The target is a NERD domain-containing protein: MANGIGTLAEKSLHAGIKAWYGRPGDQFEVAVDGFVIDIVRGGQLIEIQTGNFGAMKRKLPRLLENHELLLLYPVAAEKWIVRQTAVGEPVSRRKSPKRGQIADVFRELVYIPHLLAHPHLTIGVLLTQQEEILRDDGQGSWRRKRWSIYDRRLLEVVQMETFAAPVDFLRLLPGDLVRPFTNKQLAAALHIRPNLAQRMTYTLSRCQALQITGKQGNAYLFER

The starting binder is a nanobody (VHH): EVQLLESGGGEVQPGGSLRLSCAASGFTLSDLHNSWYRQAPGKQREWVSEIFDSGRKFYAESVKGRFTISRDNAKNTLYLQMSSLRAEDTAVYYCAKFRIGLSSGGSEHWGQGTLVTVKP

The two are predicted to dock like this:
Amino acid sequence: MANGIGTLAEKSLHAGIKAWYGRPGDQFEVAVDGFVIDIVRGGQLIEIQTGNFGAMKRKLPRLLENHELLLLYPVAAEKWIVRQTAVGEPVSRRKSPKRGQIADVFRELVYIPHLLAHPHLTIGVLLTQQEEILRDDGQGSWRRKRWSIYDRRLLEVVQMETFAAPVDFLRLLPGDLVRPFTNKQLAAALHIRPNLAQRMTYTLSRCQALQITGKQGNAYLFER
Amino acid sequence: EVQLLESGGGEVQPGGSLRLSCAASGFTLSDLHNSWYRQAPGKQREWVSEIFDSGRKFYAESVKGRFTISRDNAKNTLYLQMSSLRAEDTAVYYCAKFRIGLSSGGSEHWGQGTLVTVKP
Repeated sequence: MANGIGTLAEKSLHAGIKAWYGRPGDQFEVAVDGFVIDIVRGGQLIEIQTGNFGAMKRKLPRLLENHELLLLYPVAAEKWIVRQTAVGEPVSRRKSPKRGQIADVFRELVYIPHLLAHPHLTIGVLLTQQEEILRDDGQGSWRRKRWSIYDRRLLEVVQMETFAAPVDFLRLLPGDLVRPFTNKQLAAALHIRPNLAQRMTYTLSRCQALQITGKQGNAYLFER
Repeated sequence: EVQLLESGGGEVQPGGSLRLSCAASGFTLSDLHNSWYRQAPGKQREWVSEIFDSGRKFYAESVKGRFTISRDNAKNTLYLQMSSLRAEDTAVYYCAKFRIGLSSGGSEHWGQGTLVTVKP
């Protein structure tokens, strides 16, 4: 009998991470405080979230009141784009030139900056190798024409880092970064787009791991 | 190569204390998650405690307040300080290195275990 909800969407990537992280004695898909939790380990809650942290703004505070929670987020350090026909027949497979890094987690943390200091929350970031499977079903985006994302698969977890408090994220700042620094200087030092640097400094300022110490022209200056 | 060597087990009376050690070689403990597991005779291995690369510590409900996990990075050694021991804590205790990748280089590694016996 179906329980009314289950693990769907991005199903192979999510399932792959759950299988990879699962250990002897874990409980899976357990109801806690009205939510279904991916993994419960000796009372610790473990959630695998492949994106859309904004949708968790109400769930996380409720769970964090009474539970320690590890939030796992996968980053595609390397990925292959696999194109298929609408019925799944192979068309092509090529390696994307895009390289993700740990700092990519700030694409999502920007939506929950107020929770990063919570003593029960730990963020786990996984650097992974993935396949992104596209199918020719007429539902594609502007850039993909008629191709749409059908699924993502986990090939490998190559690194995992955890962040238990806002100050832990400061280890992502390169040692040669000037002090104080602007968003432009951070983006250059990490080799990331300016928008991601802005999300980083916004988030880390909101949880007080960085301080705004002035301006250089119209650009804010940040200091650790 | 990768090795994990547990020590510090023995017999103790109820309410007593023991400190378990796990000396690691072939890798750096602080780069990974490190765990203690235990297995009583005829039972499945159960998770006891874990320390993350961040230093964040977690405990099974059955041991919270009684056990403390710690790590000495200079000695590359994982510890489990056990206090207020009970008969149900009798088990072989294992330290474990869990995988980062799916390849053989990220494989699970377990120590050989150290026996803890709590007797009246």

The site centres on a target strand running from L155 to F163, together with helix residue W20, loop residue R23 and a patch that includes R41, Q44 and E68. The nanobody's CDR2 loop hydrogen-bonds to target T162 and reaches the E68 patch. CDR1 touches target M160, CDR3 lies along target L155 to V158 and against W20, and framework residues meet target R23, R41 and G42.

Numbering is sequential along each chain and follows no antibody scheme. Every structure and every effect on binding described here is computed rather than measured. Substitutions are always in the binder, and each design is compared with the reference, the best design up to that point.

With R56K, computed binding goes up. In this CDR2 position, lysine does what arginine did: it forms a salt bridge with target E68, hydrogen-bonds to the backbone of P119 and rests against A164. A positive charge suits the neighbouring carboxylate, but these matching contacts do not explain the preference for lysine. This design becomes the reference.

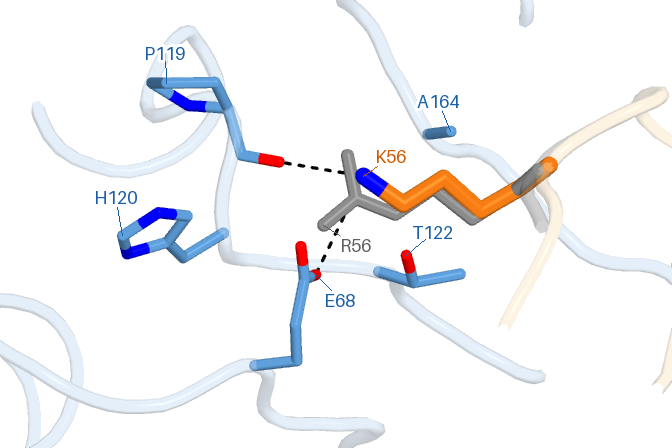
R56K is shown with target E68, P119, H120, T122 and A164, with the old side chain gray, the new one orange and target residues blue. In every panel, a dashed line is a polar contact in that particular model; only those that persist from model to model count as bonds in the text.

D53Y comes out far behind in the prediction. The CDR2 aspartate forms a salt bridge with target R171 and hydrogen-bonds to both the backbone and side chain of T162. The tyrosine design cannot be placed reliably, so its contacts are unknown. Trading a small anion for a bulky neutral ring probably disrupts this polar network, and D53 stays.

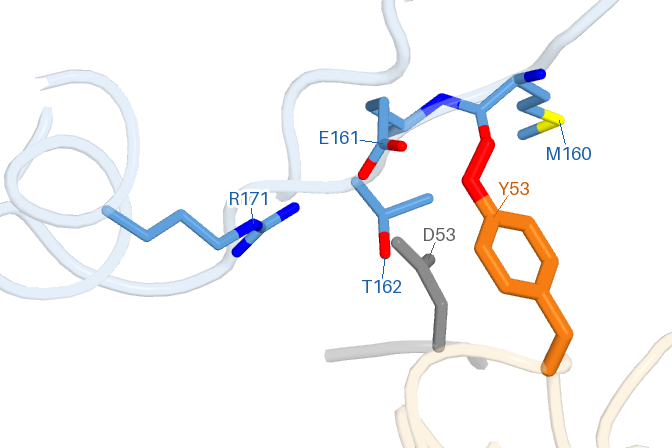
D53Y is shown with target M160, E161, T162 and R171.

L102A leaves computed binding about where it was. The CDR3 leucine lies against target W20 and L154, and its backbone hydrogen-bonds to E156, whereas alanine only grazes W20 and E156. The larger side chain apparently adds little despite its contacts. The reference keeps leucine.

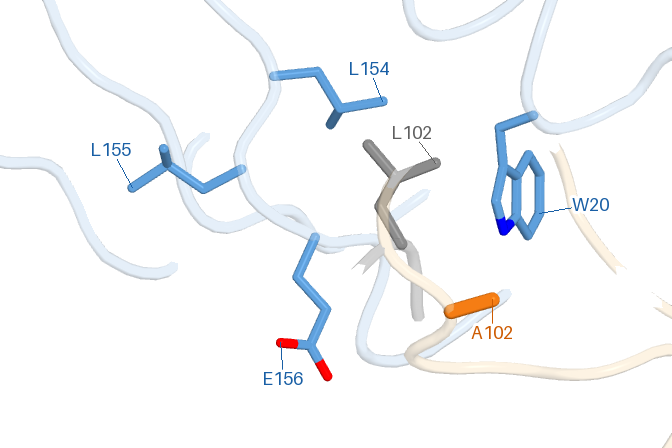
L102A appears beside target W20, L154, L155 and E156.

F98L, also in CDR3, comes out level in the prediction and is not kept. Phenylalanine touches target W20, Y21 and R23, while leucine reaches only W20. A smaller hydrophobic side chain seems to be enough here.

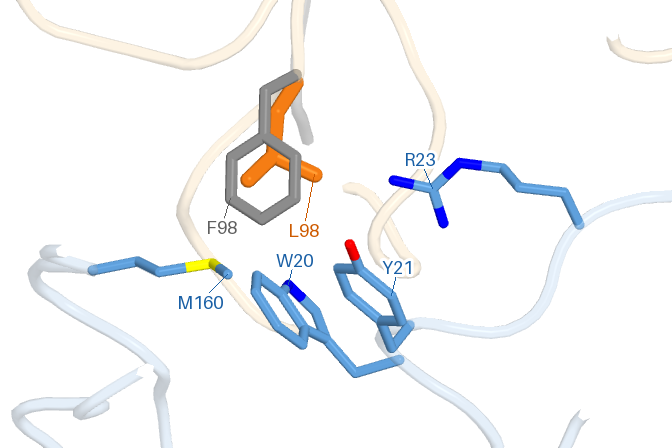
F98L is shown with target W20, Y21, R23 and M160.

With F98D+I100V+G101I+S103K, computed binding goes down sharply. Binder positions 98 and 100 lose their hold on the target's W20 region and V157–V158, and K103 finds no lasting partner. The backbone hydrogen bond from binder G101 to target V157 disappears, and the new isoleucine meets target P24 instead. This suggests that CDR3 has been displaced from the strand, although no single substitution can be blamed. The set is discarded.

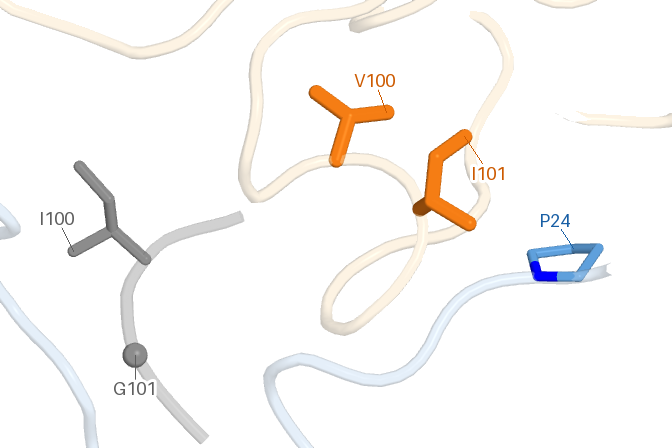
G101I and I100V are shown with target P24, the old binder laid onto the new pose.

S103R is computed to be neutral. The CDR3 serine has no persistent target contact in the reference, and arginine merely brushes target L155 and E156. Placing a positive charge near a glutamate does not guarantee a salt bridge. Serine stays.

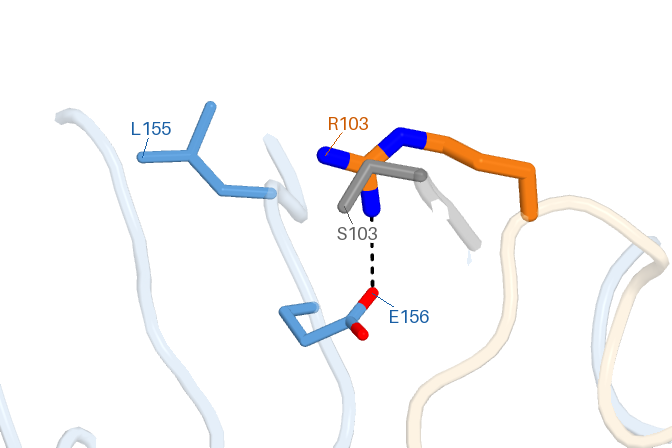
S103R appears beside target L155 and E156.

F58N makes little difference to the prediction. The CDR2 phenylalanine lies against target Q44 and E68, and asparagine retains only Q44. Binder E50 also loses its salt bridges to target R23 and R41, and binder S35 its hydrogen bond to R23. Neither the ring nor these polar links appear indispensable, and the reference is unchanged.

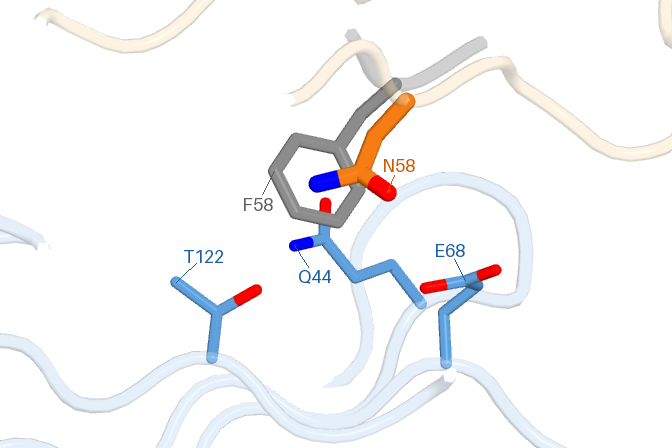
F58N is shown with target Q44, E68 and T122.

H33T is computed to be unfavorable. The CDR1 histidine rests on target M160, which the shorter threonine no longer reaches consistently, and binder S35 and E50 lose their links to target R23. Those links also vanish with F58N at no evident cost, so the missing methionine contact is the likelier cause. H33 is retained.

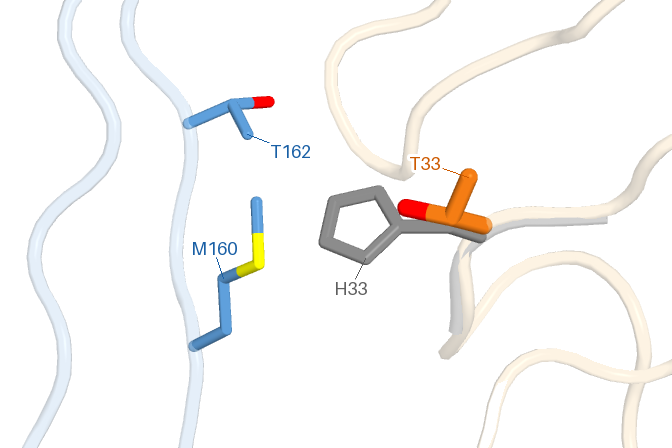
H33T appears with target M160 and T162.

S104P comes out ahead in the prediction. Neither serine nor proline makes a lasting target contact at this CDR3 position, so contacts do not account for the gain. Proline restricts the backbone and may favor a useful loop shape. The reference now carries R56K+S104P.

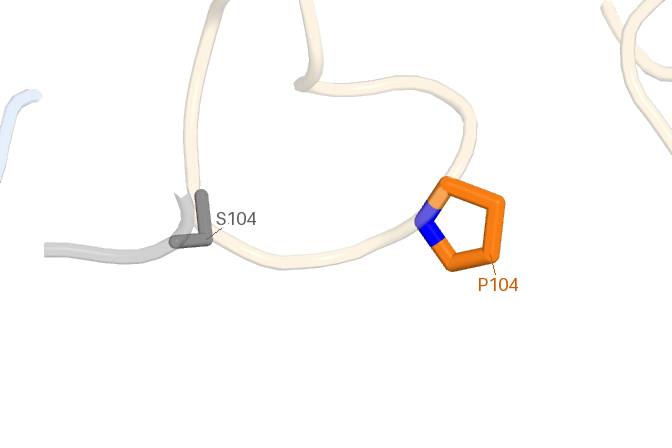
S104P is shown with the old binder laid onto the new pose and no target residue close enough to draw.

For H33I+F58L+F98L+L102P, computed binding is essentially unchanged. Binder I33 preserves the contact with target M160, and L58 those with Q44 and E68. Binder position 98 shifts from target R23 to W20, Y21 and M160, while P102, which has no backbone NH, loses the hydrogen bond to target E156. The result fits the idea that position 33 needs to reach the methionine, though gains and losses could be cancelling. The set is not adopted.

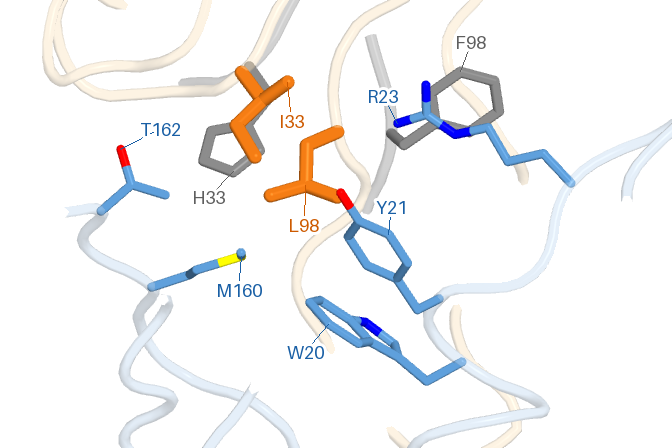
F98L and H33I are shown with target W20, Y21, R23, M160 and T162.

L102A, now alongside P104, again ties with the reference in the prediction. Alanine still touches target E156 but lacks leucine's backbone hydrogen bond to it, while binder F98 picks up target W20 and M160. Position 102 again looks tolerant, and the reference stays as it is.

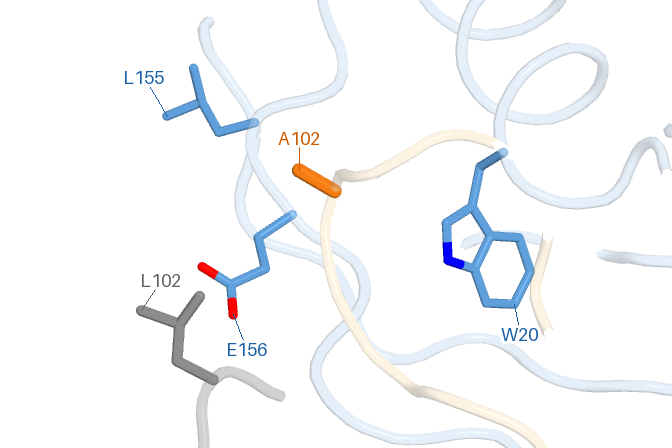
L102A is shown with target W20, L155 and E156, the old binder laid onto the new pose.

F58I is computed to be favorable. Isoleucine keeps the contact with target Q44 and gives up E68. Elsewhere, binder D53 settles against target T162, and binder E50 loses its salt bridge to target R41. Asparagine also keeps Q44 yet brings no gain, so the contacts alone do not explain this result; a compact, branched hydrophobic side chain may simply fit better. F58I joins the reference.

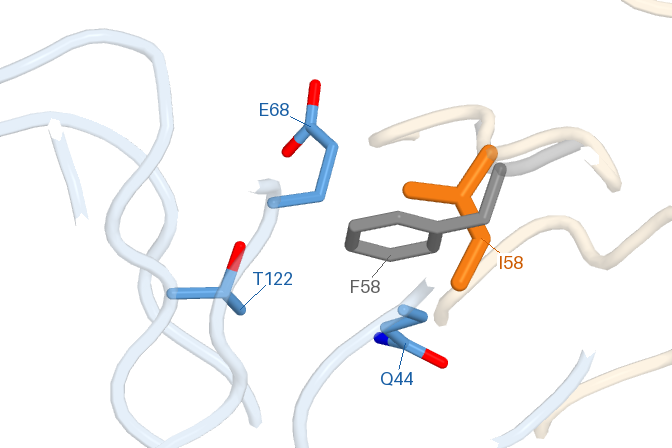
F58I appears with target Q44, E68 and T122.

With I100V+L102A+S107N+E108L, computed binding goes up. CDR3 positions 107 and 108, previously without stable partners, now engage the target. Binder N107 hydrogen-bonds to the backbone of target W20, Y21 and G22 and also to R23, a role that suits an amide able to both donate and accept. Binder L108 lies against R23, and binder G105 gains a backbone hydrogen bond to target W20.

Meanwhile, binder V100 touches target V157 as well as V158, and A102 gives up most of leucine's packing. The new network around N107 is a plausible source of the gain, but no design isolates it. All four substitutions pass into the reference.

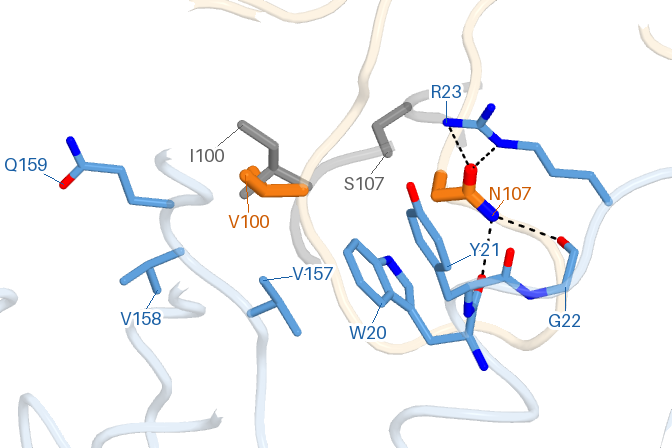
I100V and S107N are shown with target W20 to R23 and V157 to Q159.

S54N+I58L+A102P+P104T comes out behind in the prediction. In CDR2, N54 gains a hydrogen bond to target D168 and still bonds to T162, but loses serine's close packing there and the bond from its own backbone. Binder T104 loses the contact that proline now makes with target A19, while L58 and P102 behave much like their predecessors. Binder H33 also parts from target M160, and binder F52 from target L70. Any of these losses could contribute, and the set is dropped.

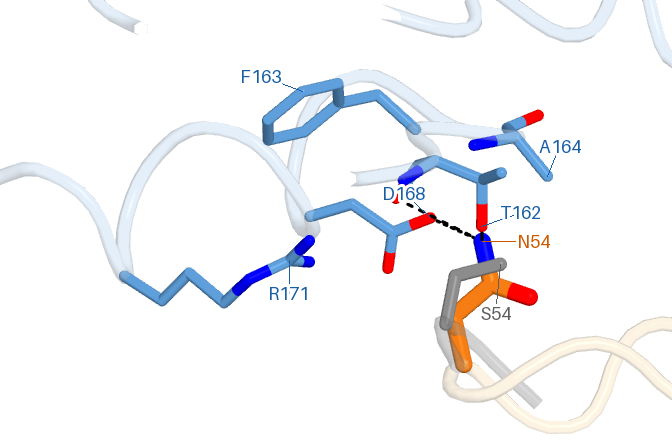
S54N is shown with target T162, F163, A164, D168 and R171.

The best design overall carries R56K+F58I+I100V+L102A+S104P+S107N+E108L. It comes out far ahead of the start in the prediction, with a confidently modelled interface.

Its sequence is: EVQLLESGGGEVQPGGSLRLSCAASGFTLSDLHNSWYRQAPGKQREWVSEIFDSGKKIYAESVKGRFTISRDNAKNTLYLQMSSLRAEDTAVYYCAKFRVGASPGGNLHWGQGTLVTVKP

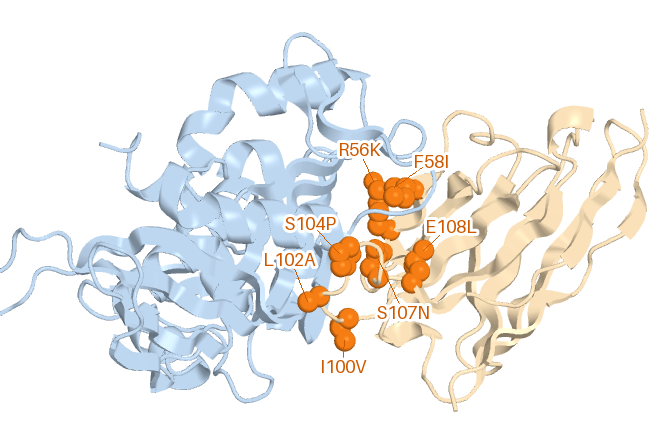
The whole final complex is shown with the target pale blue, the binder pale orange and side chains that differ from the start as orange spheres.

Against this target, the predictions favor a binder that holds the strand from V157 to T162 and also engages the target's W20 to R23 region. In CDR2, that means aspartate at 53 facing target T162 and R171, serine retained at 54, lysine at 56 beside target E68, and isoleucine at 58 against target Q44. Binder position 33 appears to need a side chain that reaches target M160.

In CDR3, the predictions favor proline at 104 and a combination of hydrophobic residues at 98 and 100, glycine at 101 paired with target V157, and N107 and L108 near target R23. Binder position 102 tolerates a small residue, and arginine at 103 adds nothing evident. The changes to avoid are a bulky neutral ring at 53, a residue at 33 too short to meet the methionine, and CDR3 combinations that pull the loop off the target strand.